Researcher: The target is a SprT-like domain-containing protein from Lachnospiraceae.

Target sequence: MMTVHILGEEWKIKFRKAEKDPLLGERDGYADRSIRTIFIAKDRGTSGFHDYDEYKRSVVRHEILHAFLIESGLDNNWKHADEFGHDETMVDWVAIQFPKLQKAFEEAGVM

Starting binder: SSGEWKEDREILIFMFEFFVKKVENDKNASKELKEMAKTAKKFIKALKSLNQEQAEKLLELILKQLGMI

Modelled complex:
């Protein structure tokens, strides 16, 4: 239903009941590279959040960052980029995207 | 929830620190790359000073600029 593009690859965002997916019993969302899909847990009705939709958007942003790490080849090893030979790719990506990154910091008003 | 934001900030800080380190250690880095590294140091400082609300907003803006949302 919902799609995003990460490093030129299309990813889907799907919502599932936690009862039907064991990984969503342990976490609010996850990214699955094998099918390029982000899965987000549906509201169980017991969350206690007054703005559950904003909470879900925060989870989606978090999982998109992880999908980015997956597409860049780092996955959960991002702290070890030198050890896995991803140093040139990460440096080049930051350099190519730099105007966009700078715009985001300026728009946030934190520069 | 607060743990997720902390990890996201750590990932962003690492990416910019990694960039800065590689550029500053590259004898042949272009003037353009060196200027980007100076700016990236400002990004790192900003990321380290943000509260949770500011960090979530910044991540949203980054993803929007990158076309990911």
């Amino acid at each position: 239903m919902m799609t995003v593009h990460i490093l030129g690859e299309e990813w889907k965002i799907k919502f599932r009941k936690a009862e039907k997916d064991p990984l969503l019993g342990e976490r609010d969302g996850y990214a699955d590279r094998s099918i390029r899909t982000i899965f987000i847990a549906k509201d169980r009705g017991t969350s206690g959040f007054h703005d559950y939709d904003e909470y879900k958007r925060s989870v989606v942003r978090h999982e998109i960052l992880h999908a980015f790490l997956i597409e860049s080849g780092l996955d959960n090893n991002w702290k070890h980029a030198d050890e896995f030979g991803h140093d040139e790719t990460m440096v080049d990506w930051v350099a190519i995207q730099f105007p966009k990154l700078q715009k985001a910091f300026e728009e946030a008003g934190v520069m | 929830s607060s743990g997720e934001w902390k990890e996201d900030r750590e990932i962003l800080i690492f990416m910019f620190e990694f960039f800065v380190k590689k550029v500053e250690n590259d004898k042949n880095a272009s003037k353009e790359l060196k200027e980007m590294a100076k700016t990236a140091k400002k990004f790192i400082k900003a990321l380290k000073s943000l509260n949770q609300e500011q960090a979530e907003k910044l991540l949203e803006l980054i993803l929007k600029q990158l076309g990911m949302i």

Modeller: Every structure and binding outcome here is a computational prediction, not a measurement.

Researcher: Do the binder swaps E4→L, M36→Q and F43→W together cost us any binding?

Modeller: No, predicted binding improves, making this the incumbent. On helix 1, L4 removes an acid near the target's D28 and packs against its V59 as well as H62. On helix 2, Q36 keeps target F98 but loses A95, while W43 brings a larger ring to the same mostly hydrophobic patch. Relieved repulsion or better packing could be responsible, but no swap is isolated.

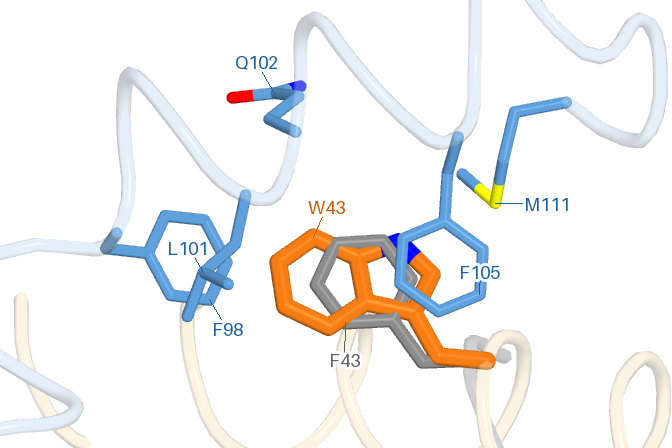
F43→W beside target F98, L101, Q102, F105 and M111, with the old side chain gray, the new orange and the target blue. Throughout, dashed lines are the polar contacts of just the one model drawn; a bond that most other predictions lack is treated as absent in the text.

Researcher: Is D8→W predicted to improve on the incumbent?

Modeller: No, it is a large step backward, with no reliable bound structure. D8, on helix 1, hydrogen-bonds to target H62 and rests against L65. Tryptophan probably forfeits that bond and crowds the site.

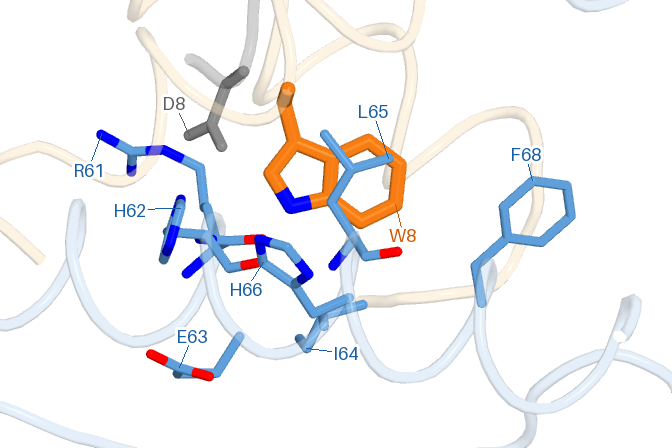
D8→W laid onto the earlier design's pose, near target H62, L65 and F68.

Researcher: How does L66→T compare in affinity?

Modeller: It is predicted to outperform the incumbent and replaces it. At the end of helix 3, threonine keeps leucine's contacts with target W93, Q97 and L101 but drops K100. Binder I62 shifts from target A104 to L101, and binder M68 gains W93. The smaller side chain may let its neighbors settle against the hydrophobic surface.

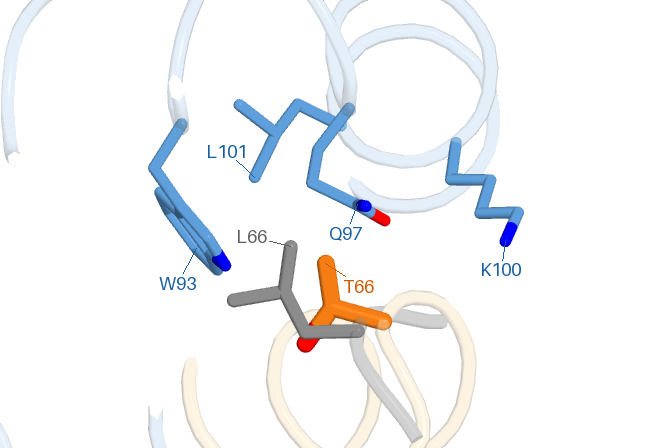
L66→T with target W93, Q97, K100 and L101.

Researcher: Should F18→Y be considered a downgrade?

Modeller: No, the prediction is a lateral move, so F18 stays. This helix 1 ring packs against target D87, M90 and V91 either way. Tyrosine adds a hydrogen bond to D87, but binder K22 loses its salt bridge there, so the two may cancel.

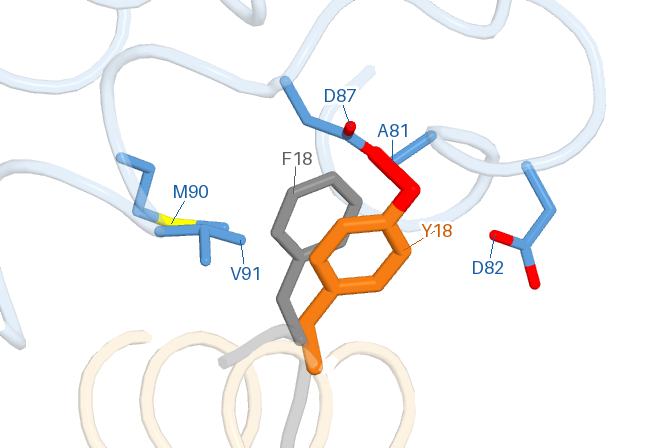
F18→Y near target D87, M90 and V91.

Researcher: Does combining F18→Y with K21→S and T39→I cost anything?

Modeller: No, modelled binding holds, and the incumbent stays. Y18 now reaches target L74 and hydrogen-bonds to the backbone of G85 and D87, while binder K22 again loses its bridge. S21 gives up a marginal touch on target D82, and I39 meets target F98 as threonine does.

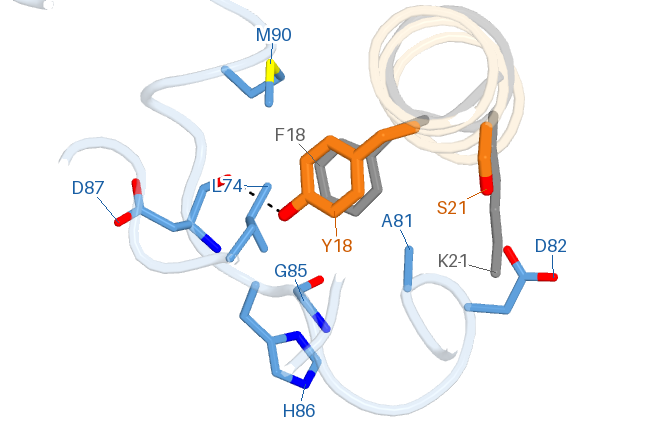
F18→Y and K21→S near target L74, D82, G85, D87 and M90.

Researcher: Is K48→E an improvement?

Modeller: No, it is predicted to be roughly equal and is not kept. Neither residue at this helix 2 position makes lasting contact with the target, which probably explains why reversing the charge matters little.

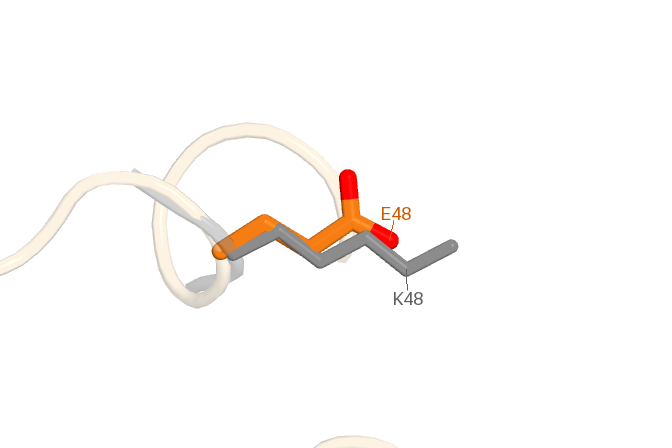
K48→E, with no target residue close enough to draw.

Researcher: How does E60→D compare with the incumbent?

Modeller: It matches closely in predicted affinity and is set aside. E60, on helix 3, lies against target R61, which the shorter aspartate only grazes. The full contact seems dispensable.

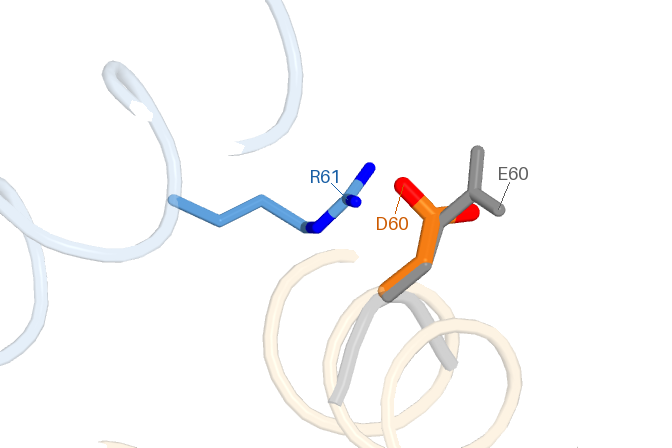
E60→D beside target R61.

Researcher: Is D8→F a downgrade?

Modeller: Yes, a large predicted one, without a dependable pose. Phenylalanine cannot make aspartate's hydrogen bond to target H62. Both aromatic replacements fare badly, suggesting that this site suits a small polar side chain.

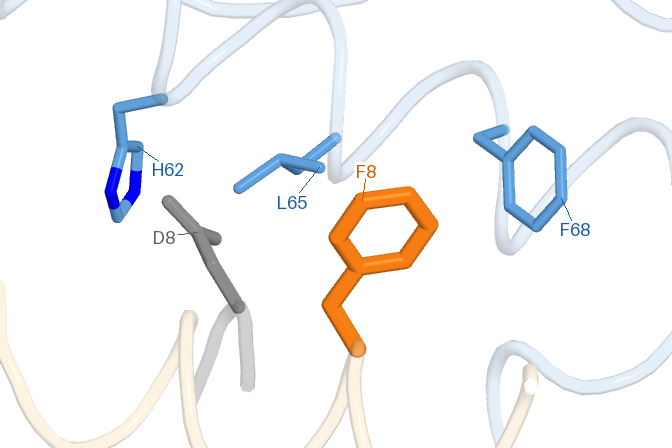
D8→F with target H62, L65 and F68.

Researcher: Does E32→L cost us binding?

Modeller: No, computed binding holds, and E32 stays. This helix 2 position has no consistent target contact before or after, so leucine apparently finds nothing to pack against.

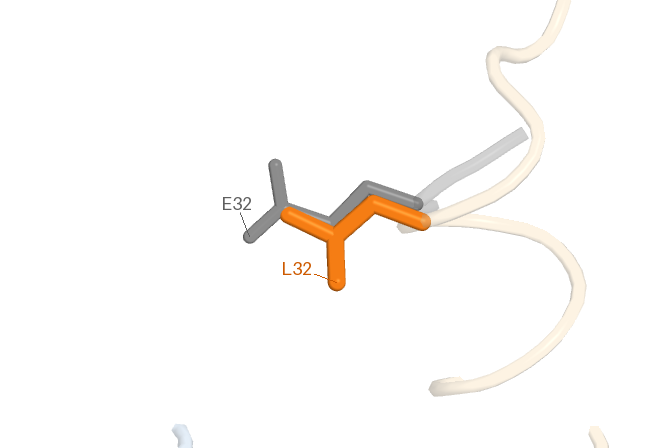
E32→L, with no target residue within drawing range.

Researcher: Does K42→I improve on the incumbent?

Modeller: No, it is predicted to be far worse, and the binder can no longer be placed with confidence. K42, on helix 2, only brushes target M111, so the contacts don't explain the loss.

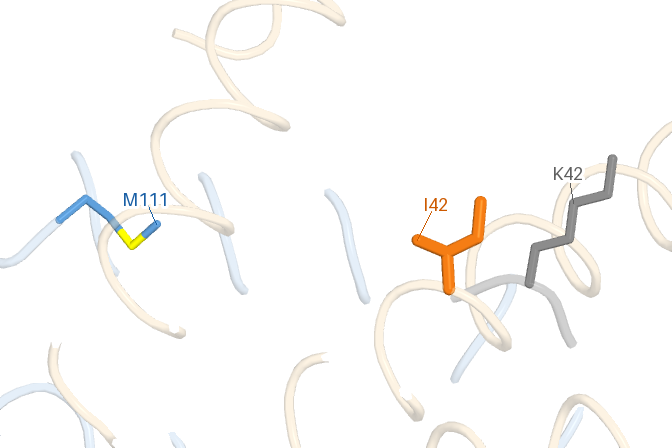
K42→I beside target M111.

Researcher: How does a candidate with F19→M, K42→W and Q65→K compare?

Modeller: Its predicted binding falls far short, with no trustworthy pose. It replaces a helix 1 ring that packs on target V91, V94 and A95, and a helix 3 glutamine that hydrogen-bonds to target E107. It also removes binder K42, whose replacement by isoleucine is damaging alone. Any of these could contribute.

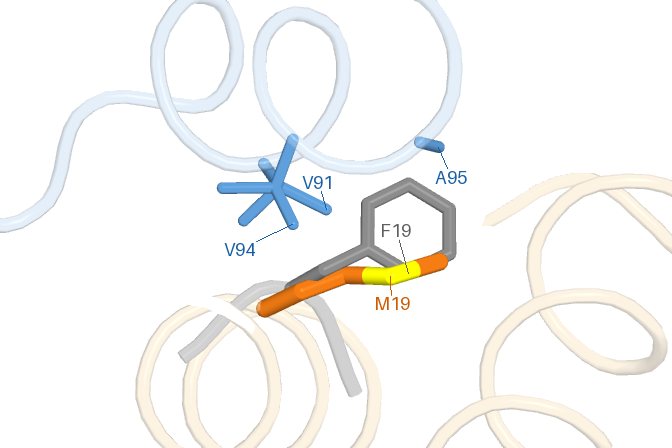
F19→M with target V91, V94 and A95.

Researcher: Are I11→L, K42→E and E60→R together a downgrade?

Modeller: Yes, a severe one in the prediction, leaving the pose uncertain. I11, on helix 1, nestles against target L65, L69 and W78, where leucine's different branching might fit poorly. R60 would put a positive charge by target R61, and binder K42 is gone again. The effects can't be separated.

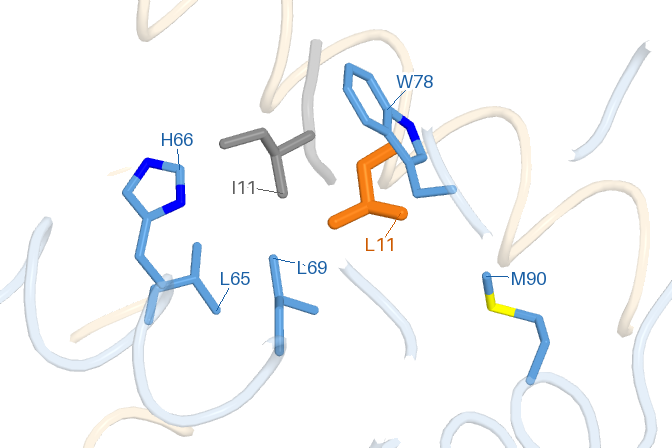
I11→L among target L65, H66, L69, W78 and M90.

Researcher: Do D8→E, E10→D and Q65→A cost us anything?

Modeller: Yes, predicted binding drops, though a bound pose survives. E8 keeps the bond to target H62 and adds a salt bridge to R61. However, shortening E10 on helix 1 loses its bridge to target K79, and A65 keeps only target K100, losing K103, A104 and the bond to E107. Those losses may outweigh the gain, though the longer E8 could also be a poorer fit.

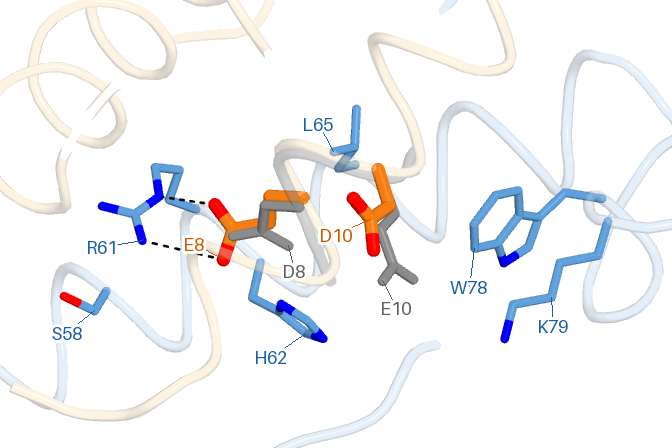
D8→E and E10→D near target R61, H62, L65, W78 and K79.

Researcher: Is the candidate with F14→K, F18→A and L63→I an improvement?

Modeller: No, it is a large predicted step backward. On helix 1, K14 still touches target W78 and M90 but trades L74 for K79, a like charge. A18 loses target M90 and V91. On helix 3, I63 keeps leucine's contacts with target R61 and I64. Stripping both rings from a hydrophobic surface is the likeliest cause.

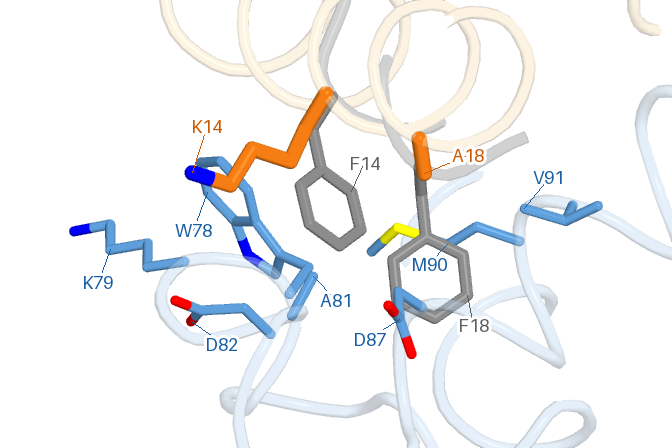
F14→K and F18→A near target W78, K79, D87, M90 and V91.

Researcher: How does L4→H compare?

Modeller: Its expected affinity is close to the incumbent's, so L4 stays. Histidine gives up packing on target V59 but hydrogen-bonds to D28 and H62. Hydrophobic and polar contacts seem to serve about equally here.

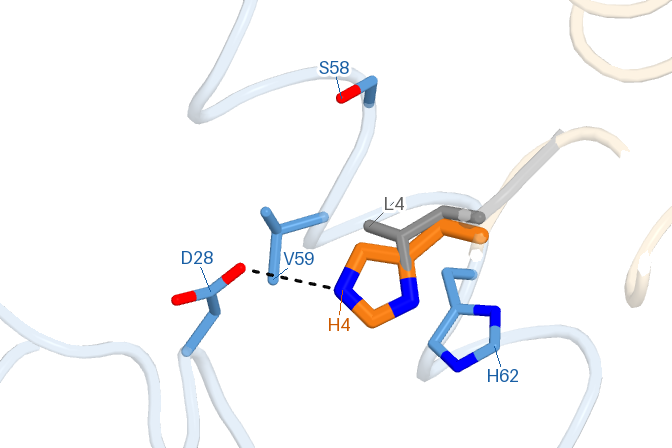
L4→H with target D28, S58, V59 and H62.

Researcher: Is L61→A a downgrade?

Modeller: No, it is essentially level in the prediction and is not adopted. On helix 3, alanine keeps target A104 but loses E107 and A108. Binder L58 and I62 pick up target V110 and A104 respectively, perhaps compensating.

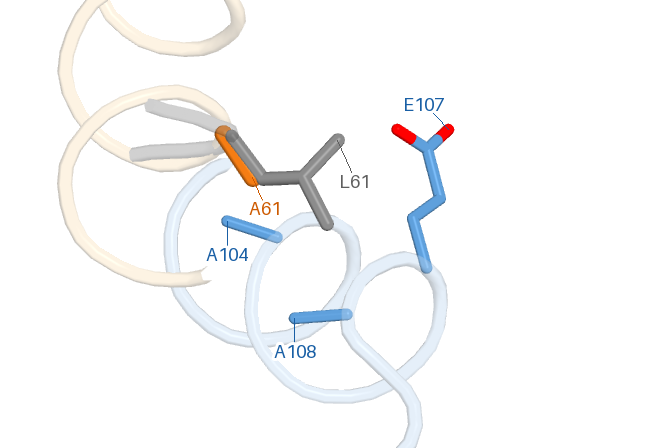
L61→A beside target A104, E107 and A108.

Researcher: Do K57→D, L58→D and Q65→E cost us binding?

Modeller: Yes, predicted binding falls sharply, and no convincing pose emerges. On helix 3, K57 only skims target E107 and A108, L58 packs against F105 and A108, and Q65 bonds to E107. The new acids could repel E107, and D58 would put a charge on a hydrophobic patch, but none is tested alone.

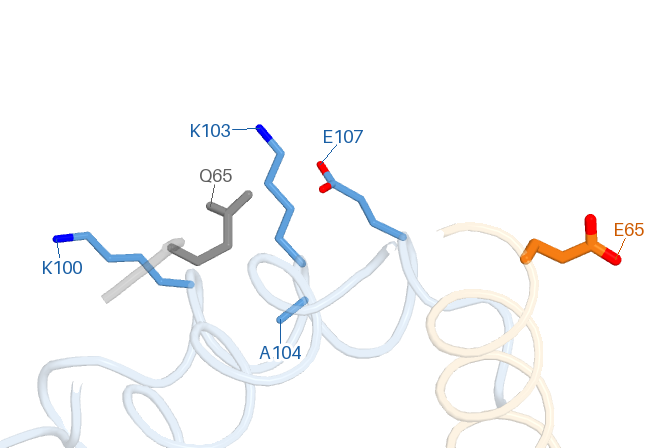
Q65→E laid onto the earlier design's pose, with target K100, K103, A104 and E107.

Researcher: Which design is best overall?

Modeller: The one carrying E4→L, M36→Q, F43→W and L66→T. It is predicted to bind far better than the start, with a confidently modelled interface.

Final binder: SSGLWKEDREILIFMFEFFVKKVENDKNASKELKEQAKTAKKWIKALKSLNQEQAEKLLELILKQTGMI

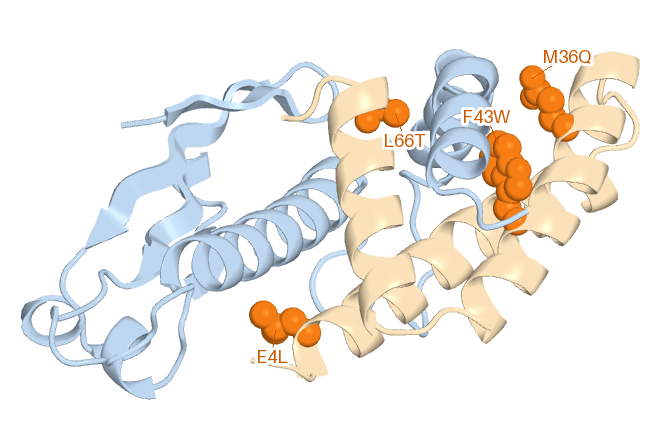
The final complex, with the target pale blue, the binder pale orange and side chains that differ from the start as orange spheres.

Researcher: What does this target want from a binder?

Modeller: The predictions favor broad hydrophobic coverage. Binder I11, F14, M15, F16, F18 and F19 cover target L65, W78, M90, V91, V94 and their neighbors, while binder W43, L47, L58 and I62 gather around target F105. Many of these are never varied alone, so their importance is inferred from contacts.

Around that core, the predictions favor aspartate at binder position 8 for target H62, leucine or histidine at 4 near target D28, and threonine over leucine at 66. Binder E10 and Q65 look worth keeping for target K79 and E107, on evidence from combined swaps only, and K42 for reasons the contacts don't reveal. Binder positions 32, 48, 60 and 61 tolerate the single swaps tried. The things to avoid appear to be aromatic bulk at 8, loss of the rings at 14 and 18, and added acids facing target F105 and E107.